# Substitutions at the interface of a minibinder and an SsgA family protein

The target is an SsgA family sporulation/cell division regulator from Phytoactinopolyspora.

Target sequence: MERTMVSYPMTLQLLTTPTGARPLPAEFHYYPNDPLAVTILFDSRSEAPVRWVFARELLSDGLDRQAGLGDVSICPVEDEHGLPSIQIQLSSPDGDAFIVAPAEEVEEFLARTWRAVPPGTESSRLNIDLALDALLNGA

Starting minibinder: SNGGRLKIKKIEVEKIDDDNYIIHIILEDGTRLEVPINIKDPSTTRMSDLPIPLSQEDRELIARIQILVVHLLRKLRQ

Predicted structure:
């Protein structure tokens, strides 16, 4: 039985300097056959959407505390209305982008992914067979 | 597309200390990519530090490898 991909459209805020932000349409995706990762499609209604892949755990950790030491870093913040949000910092050769997402919607997306593949059960899909395949095939 | 996909020959994992490892991705052309990871960091490392330009598909592949290796290393330390 194949599990259905989770897709959650969300409007984010792209922080601009010094005091502004602009709406940034996005889609959050989760594929149960890639159970450790999430994908965010930024600028999803544009001609050139930008796709980023990172750990599902990073997203959930970022709701509670600063998480991530590399190209993706996430931490809890408040939006301009004092509502709970996360700030996603993306680092690329072109510079850094700072994006704010409403915590309530991120939590709903994660809840849907957790119903599809509960945390702690991801290895049942990536189990010892995947590790053996990597060793035996030299991939 | 095939033009941006890495041709991976082998993946090796080197332990530096209890929390820090290097993933060695050896390509079929002999190129070695060294991807440092920390198993307490849920897995996103700076792709710009790698010695070759990467397509979006290649960055995603490396991100998935990092995520998987961190997960497996954590399980092995049980």
């Amino acid at each position: 039985m194949e599990r259905t991909m989770v897709s959650y459209p969300m409007t984010l805020q792209l922080l601009t300097t010094p005091t502004g932000a602009r709406p940034l349409p996005a889609e959050f995706h989760y594929y149960p056959n890639d159970p450790l990762a999430v994908t965010i499609l930024f600028d999803s209604r544009s001609e050139a959407p930008v796709r980023w892949v990172f750990a599902r755990e990073l997203l959930s950790d970022g709701l509670d505390r600063q998480a991530g030491l590399g190209d993706v870093s996430i931490c809890p913040v408040e939006d301009e209305h004092g509502l709970p949000s996360i700030q996603i910092q993306l680092s690329s050769p072109d510079g850094d982008a700072f994006i704010v997402a409403p915590a309530e919607e991120v939590e709903e997306f994660l809840a849907r992914t957790w119903r599809a593949v509960p945390p702690g059960t991801e290895s049942s899909r990536l189990n010892i067979d995947l590790a053996l395949d990597a060793l035996l095939n030299g991939a | 597309s095939n033009g941006g996909r890495l041709k991976i020959k082998k993946i090796e994992v080197e332990k530096i200390d209890d929390d820090n490892y290097i993933i060695h991705i050896i390509l079929e052309d002999g190129t070695r990519l060294e991807v440092p990871i920390n198993i307490k960091d849920p897995s996103t490392t700076r792709m710009s530090d790698l010695p070759i330009p990467l397509s979006q598909e290649d960055r995603e592949l490396i991100a998935r490898i990092q995520i998987l290796v961190v997960h497996l290393l954590r399980k092995l330390r049980q």

All structures and effects on binding described here were computed, and none has been checked by experiment.

## The binder's helix and the target's strand surface

Round 1 combined I11V, E60S and I67G, which were predicted to destabilize the complex severely. In the starting design, the binder's helix used E60 to form a salt bridge with target R51 and I67 to pack against target L36, F54 and A55. Binder I11, on the first strand, had no lasting contact. The variant could not be placed reliably on the target. Glycine removes a hydrophobic side chain and tends to weaken helices, making I67G a plausible cause, although it was not tested alone.

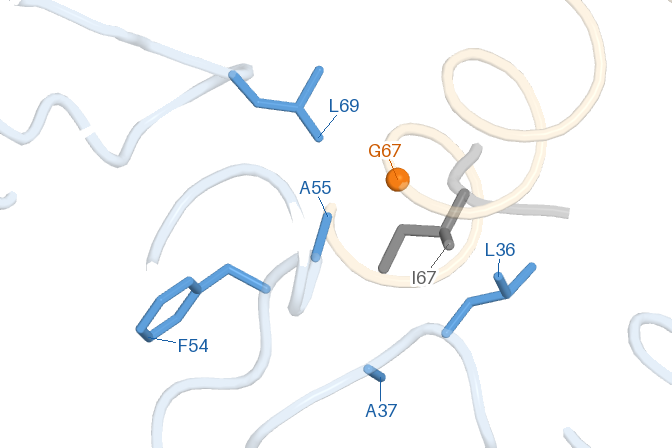
I67G near target L36, F54 and A55, with the old side chain in gray, the new one in orange and target residues in blue. Only one of the repeated predictions is pictured each time, with dashes for its possible hydrogen bonds; the text goes by what most predictions agree on, which may be fewer bonds.

For H71V in round 2, the bottom line was poorer predicted binding. Valine still touched target L36, as the binder's histidine had, while binder D41 lost contact with target G68. A shorter, beta-branched side chain may fit this helical position less well.

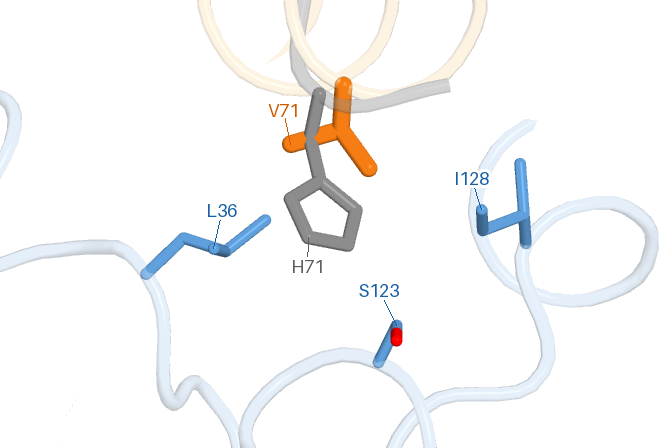
H71V with target L36, S123 and I128.

Round 3 evaluated E60H, R64F and R74K, and the computed call was strongly unfavorable. Binder H60 traded the salt bridge with target R51 for a hydrogen bond to its backbone. Binder R64 had paired with target D34 and lain against target V53, whereas F64 only grazed D34. Binder K74 preserved the salt bridge to target E57. The binder also shifted, rearranging its loop contacts. Losing charge pairs at both 60 and 64 may have contributed, but the effects could not be separated.

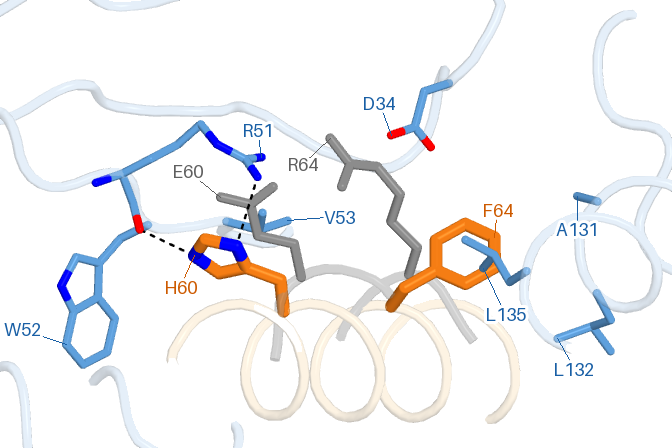
R64F and E60H with target D34, R51, W52 and V53.

## The binder's loop and the ends of its helix

The P42A substitution in round 4 was essentially neutral for predicted affinity. In the binder's loop, alanine rested against the target's helical residues E57 and L58 just as proline had. A small nonpolar side chain apparently sufficed there, and the starting design remained the current lead.

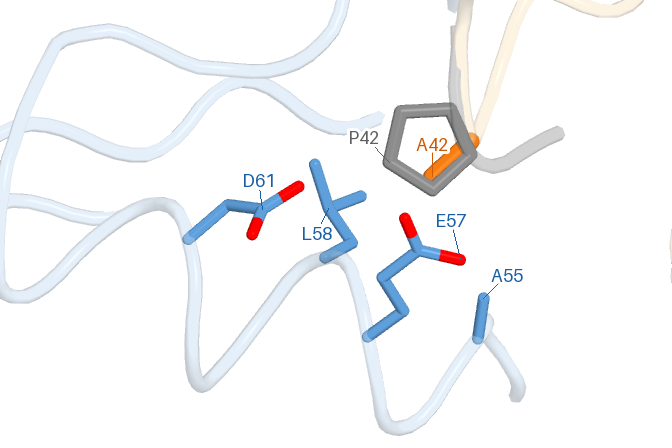
P42A with target A55, E57, L58 and D61.

According to the model, K75F in round 5 probably left the binder holding the target less tightly. Near the end of the binder's helix, lysine had brushed target S123, but phenylalanine found no steady partner. The binder moved, and its loop gave up contacts with target G68 and E57 while making others. Added hydrophobic bulk seems to offer little without a surface to cover.

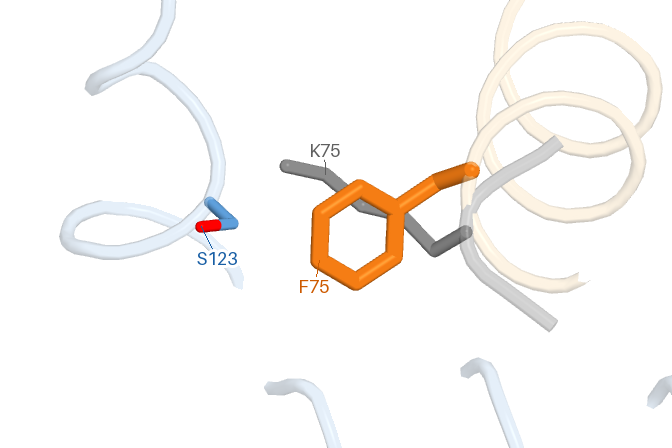
K75F with target S123.

Round 6 brought together P42N, R59N and I67W, and the predicted outcome was a greatly destabilized complex. No dependable binding arrangement emerged. The substitutions put a polar group at binder position 42, removed the salt bridge from binder R59 to target D71, and placed a large ring where binder I67 had fitted against target L36, F54 and A55. Crowding by tryptophan was one possible explanation.

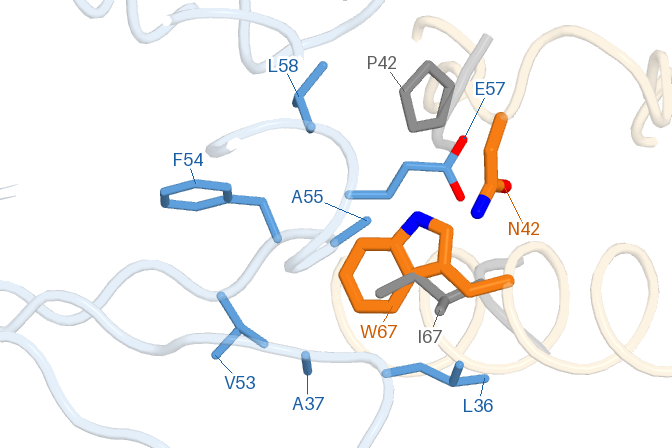
I67W and P42N with target L36, F54, A55, E57 and L58.

The bottom line on R59E, E60I and L68I in round 7 was little change in predicted binding. Binder E59 no longer engaged target D71, binder I60 packed on target R51 and V53 without a salt bridge, and binder position 68 switched from target L126 to L132. The charge pairs at 59 and 60 thus looked dispensable in this combination, perhaps because nonpolar packing compensated. The set was not kept.

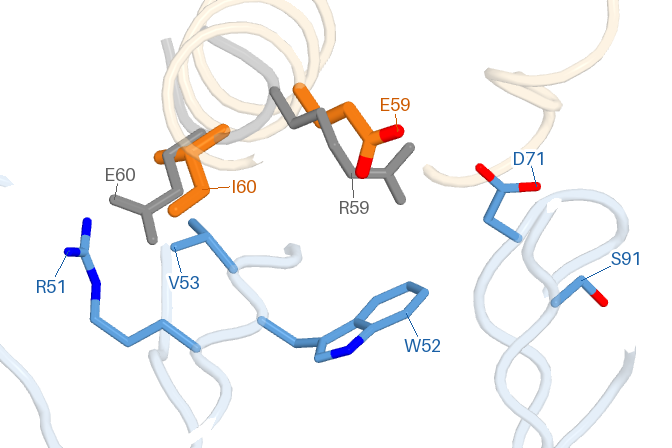
E60I and R59E with target R51, W52, V53 and D71.

## The binder's first strand and the middle of its helix

Round 8 evaluated I11V alone, and the computed call was neutral. Where isoleucine had made no steady contact, valine lightly touched target A134 and L135, and the binder shifted. It was not adopted, but its harmlessness here pointed to E60S, I67G or both as the source of the loss in round 1.

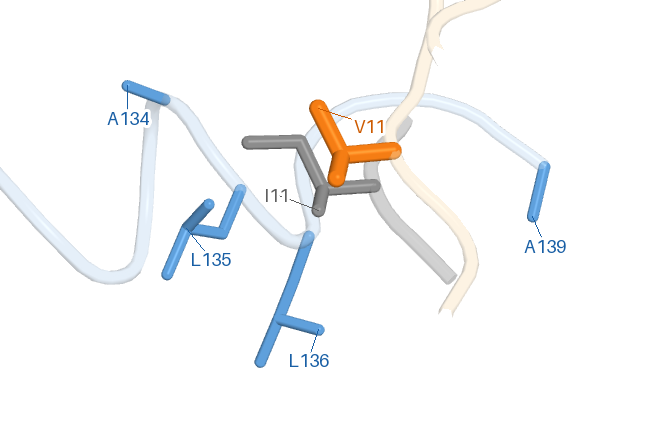
I11V with target A134, L135 and L136.

The I11Y substitution in round 9 enhanced predicted affinity. Tyrosine reached from the binder's strand to pack on L136, in a helix near the target's C-terminus. Binder L68 also gained contact with target A131, and binder H71 with target I128, although binder D41 lost target G68. The ring probably bridged a gap that isoleucine and valine were too short to fill. This variant became the current lead.

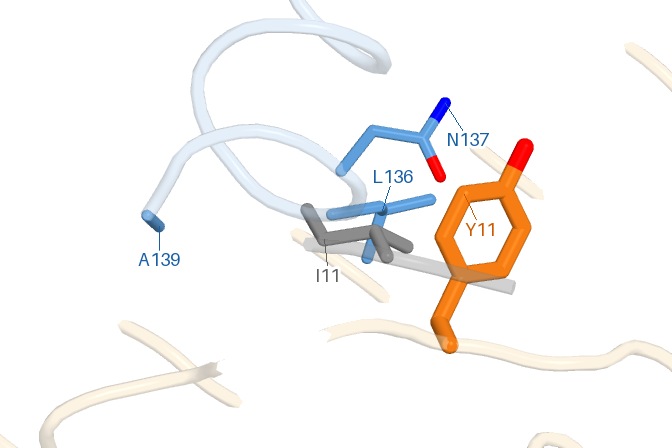
I11Y with target L136, N137 and A139.

In round 10, R64A probably left the binder gripping the target far less tightly, according to the prediction. Alanine reproduced neither the salt bridge to target D34 nor the packing on target V53. Binder Y11, I65 and H71 also lost contact with target L136, L135 and I128, respectively. A substantial side chain at 64 therefore seemed to support packing well beyond its own neighbors.

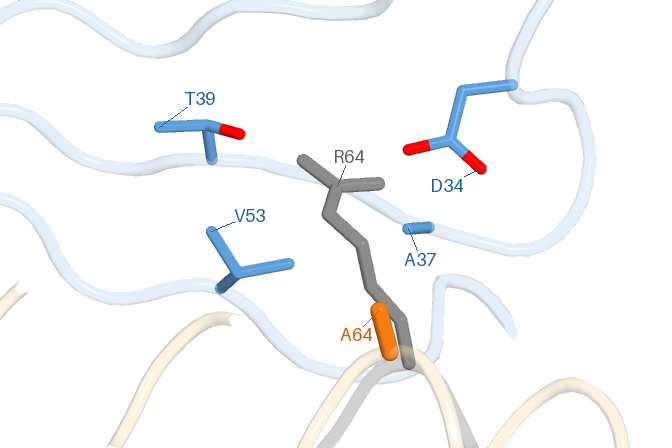
R64A with target D34, A37, T39 and V53.

The modeled outcome of S43A, R64Q and I67T in round 11 was a heavily destabilized complex. In the current lead, binder S43 lay against target G68 and L69, while binder R64 and I67 covered the patch around target D34, V53 and F54. The variant had no convincing placement. Shortening and neutralizing 64 while making 67 smaller and more polar may have undermined that patch.

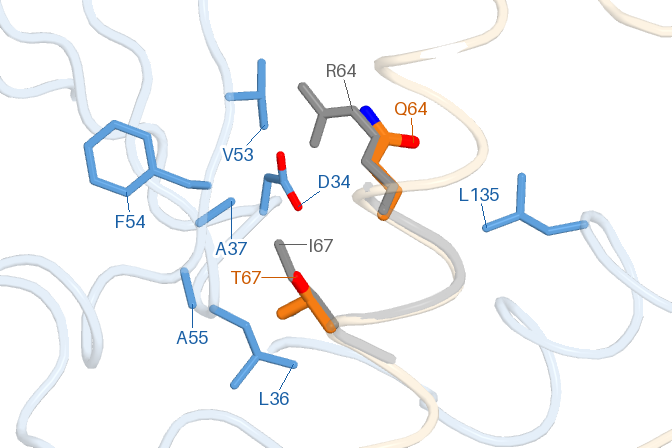
I67T and R64Q, with the variant laid onto the earlier design's pose, near target D34, L36, V53, F54 and A55.

For H71F in round 12, the bottom line was weaker predicted binding. The binder's histidine had touched both L36 and I128 of the target, and phenylalanine kept only L36. A new contact between binder L68 and target L135 did not make up the difference. Since valine had also fared worse, histidine's shape or polarity appeared to suit this site better than hydrophobicity alone.

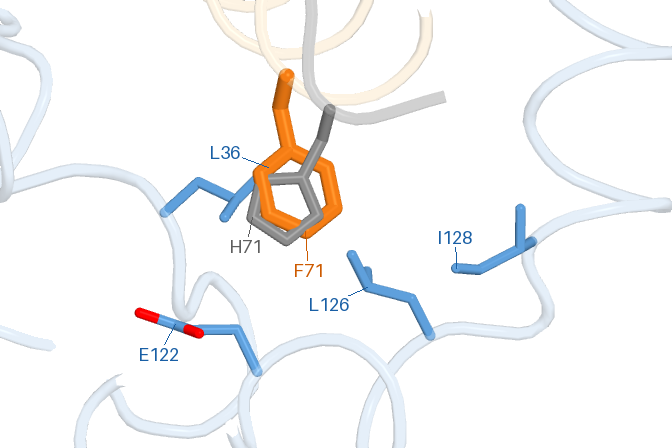
H71F with target L36, L126 and I128.

Round 13 evaluated Y11Q, and the computed call was unfavorable. Glutamine lost the tyrosine's contact with target L136, and the binder shifted, pulling its P42 away from target E57 and L58. A new salt bridge from binder R46 to target D96 did not offset this. A flexible polar side chain was apparently a poor replacement for a ring against leucine, so Y11 stayed.

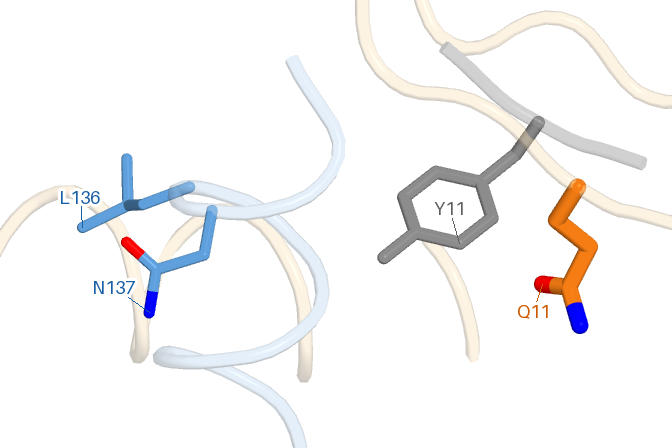
Y11Q with target L136 and N137.

## The loop facing target residues 66 to 72, and the helix beside it

The K40Y, T45A and L50F substitutions in round 14 together raised predicted affinity. All were in binder loops. Y40 only skimmed target E57, which lysine had not engaged, A45 kept threonine's backbone hydrogen bond with target D71, and position 50 still had no steady target contact. Binder D41 regained target G68, while binder M47 stopped packing on target D71. These contacts did not explain the gain, and no single substitution could be credited. All three entered the current lead.

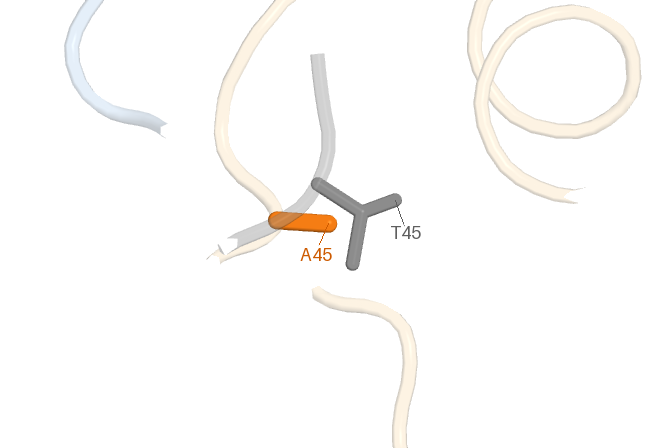
T45A, with no target residue close enough to be drawn.

In round 15, R59Y, E60W and I67V probably left the binder much more loosely attached, as modeled. Binder R59 had by then only grazed target W52, and Y59 added a hydrogen bond to target D71. Binder W60 packed on target R51 and V53 but lost the salt bridge. Binder V67 kept target L36 and A55 but no longer reached F54. Because 59 and 60 had tolerated other changes in round 7, suspicion fell on the smaller residue at 67, though the new rings could also have been responsible.

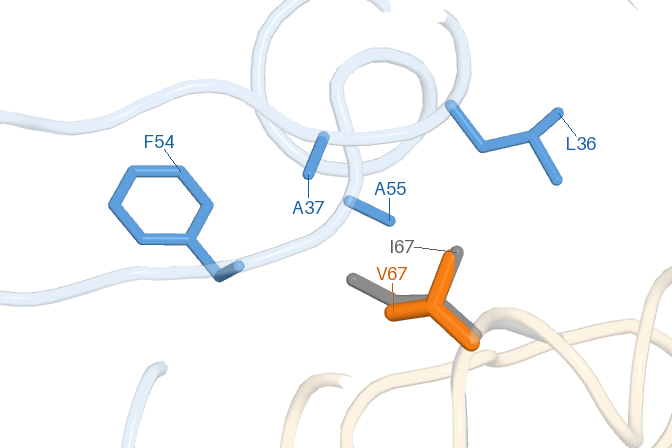
I67V with target L36, A37, F54 and A55.

The predicted outcome of D41R in round 16 was a more stable complex. The binder's aspartate had hydrogen-bonded to the backbone of target G68 and L69, whereas arginine only lightly touched target Q66 and L69. Nearby, binder T44 gained hydrogen bonds to the backbone of target D71 and V72, and binder M47 packed on D71 again, although binder P42 lost target A55. The benefit probably came indirectly, from a better-seated loop. R41 was carried into the current lead.

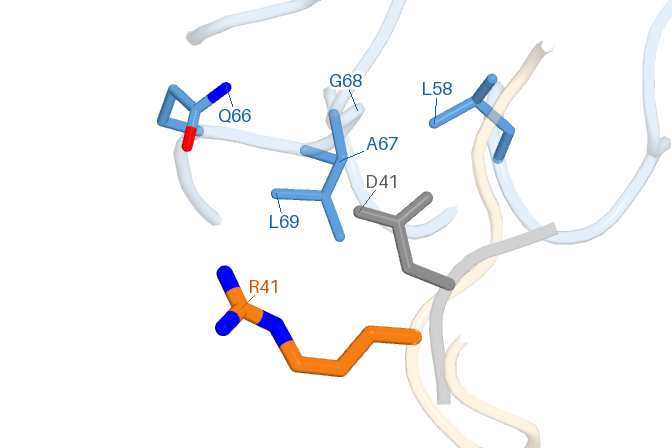
D41R with target Q66, G68 and L69.

The bottom line on T44M in round 17 was reduced predicted binding. Methionine packed on target W52, D71 and V72 and made a backbone hydrogen bond with D71, but it had no hydroxyl to replace threonine's bonds to the target backbone. Binder S43, M47 and L68 also lost contact with target L69, D71 and L126, respectively. A small hydrogen-bonding group seemed more useful here than broader nonpolar contact.

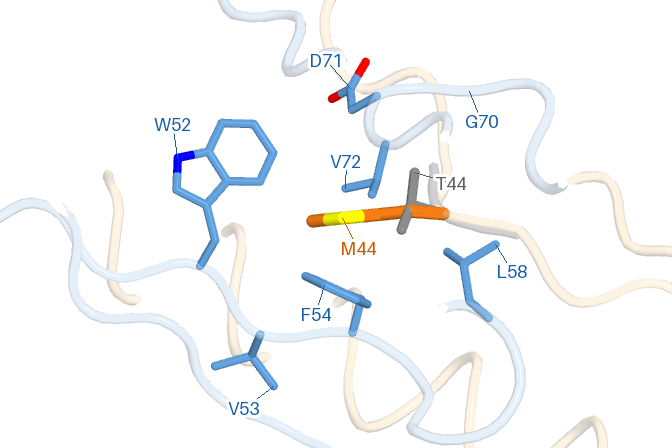
T44M with target W52, D71 and V72.

Round 18 evaluated R64Y, and the computed call was neutral. Tyrosine packed on target D34 and V53, giving up the salt bridge to D34 and the contact with target L135. It also removed a positive charge that had sat close to target R51. Packing and relief of that repulsion may have balanced the losses, suggesting that alanine had suffered from its small size more than its lack of charge. The current lead kept R64.

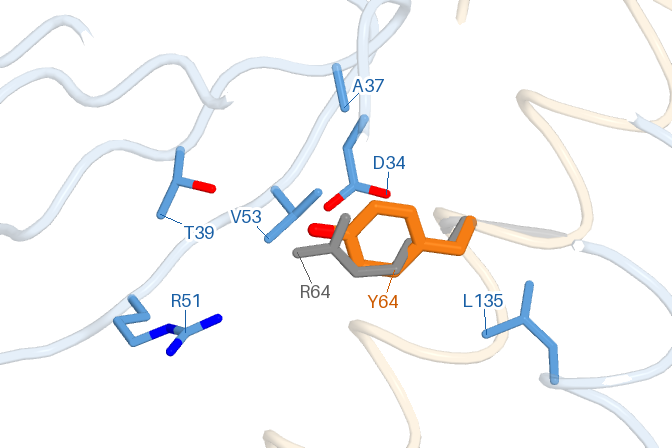
R64Y with target D34, R51, V53 and L135.

The S43G, R64P and I67K substitutions in round 19 sharply reduced predicted affinity. The model found no reliable way to seat this variant. Glycine removed the side chain of binder S43, which had lain against target L69. Proline at 64 could have disrupted the binder's helix, and lysine at 67 brought a charge to the nonpolar site formed by target L36, A37, F54 and A55. Their individual shares remained unknown.

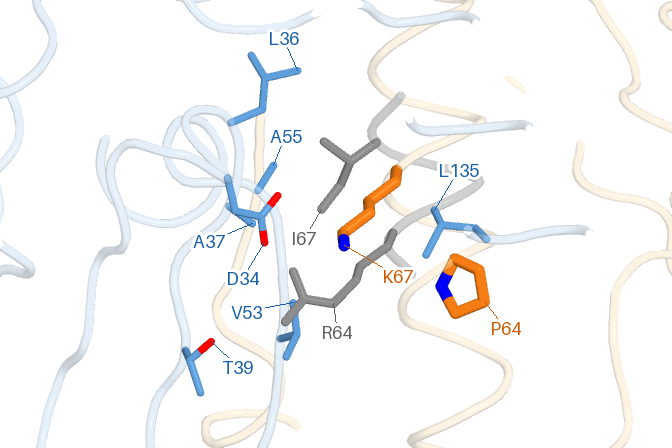
R64P and I67K, with the variant laid onto the earlier design's pose, near target D34, L36, A37, V53 and A55.

## The resulting complex

The best design was the lead from round 16, carrying I11Y, K40Y, D41R, T45A and L50F. It was predicted to bind far better than the starting design, with a confidently modeled interface.

Final minibinder: SNGGRLKIKKYEVEKIDDDNYIIHIILEDGTRLEVPINIYRPSTARMSDFPIPLSQEDRELIARIQILVVHLLRKLRQ

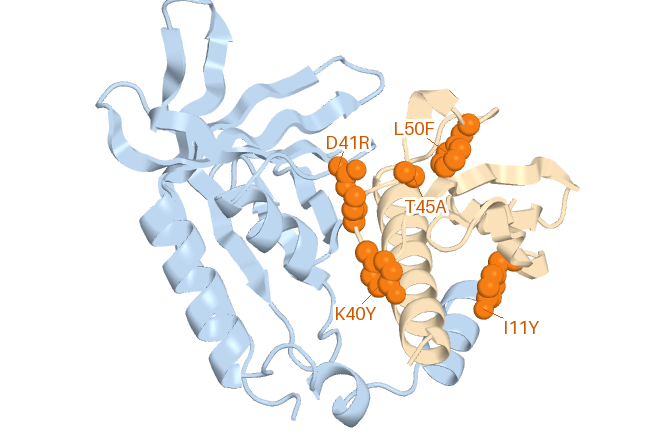
The whole final complex, with the target in pale blue, the binder in pale orange and the side chains that differ from the start as orange spheres.

## What this target wants from a binder

The predictions favor a binder helix that covers the nonpolar surface around target L36, V53, F54 and A55. Isoleucine is the safest choice at binder position 67, since every variant that replaced it fared much worse, though always alongside other substitutions. Position 64 appears to need a large side chain that reaches target D34 and V53, with arginine and tyrosine about equal. At 71, histidine is preferred to valine or phenylalanine.

Against the target's C-terminal helix, the models favor tyrosine at binder position 11, packed on target L136, with binder L61, I65, L68 and V69 covering target L132 and L135. In the binder's loop, they favor arginine over aspartate at 41, a small nonpolar residue at 42, and threonine at 44 to hydrogen-bond with the backbone of target D71 and V72. Y40, A45 and F50 are supported only as a group. The salt bridges from binder positions 59 and 60 look negotiable, while the one from binder R74 to target E57 was never tested by removal.

The predictions argue against trimming position 64 to alanine, changing 64 and 67 together, placing glutamine at 11, and adding hydrophobic bulk at 44 or 75.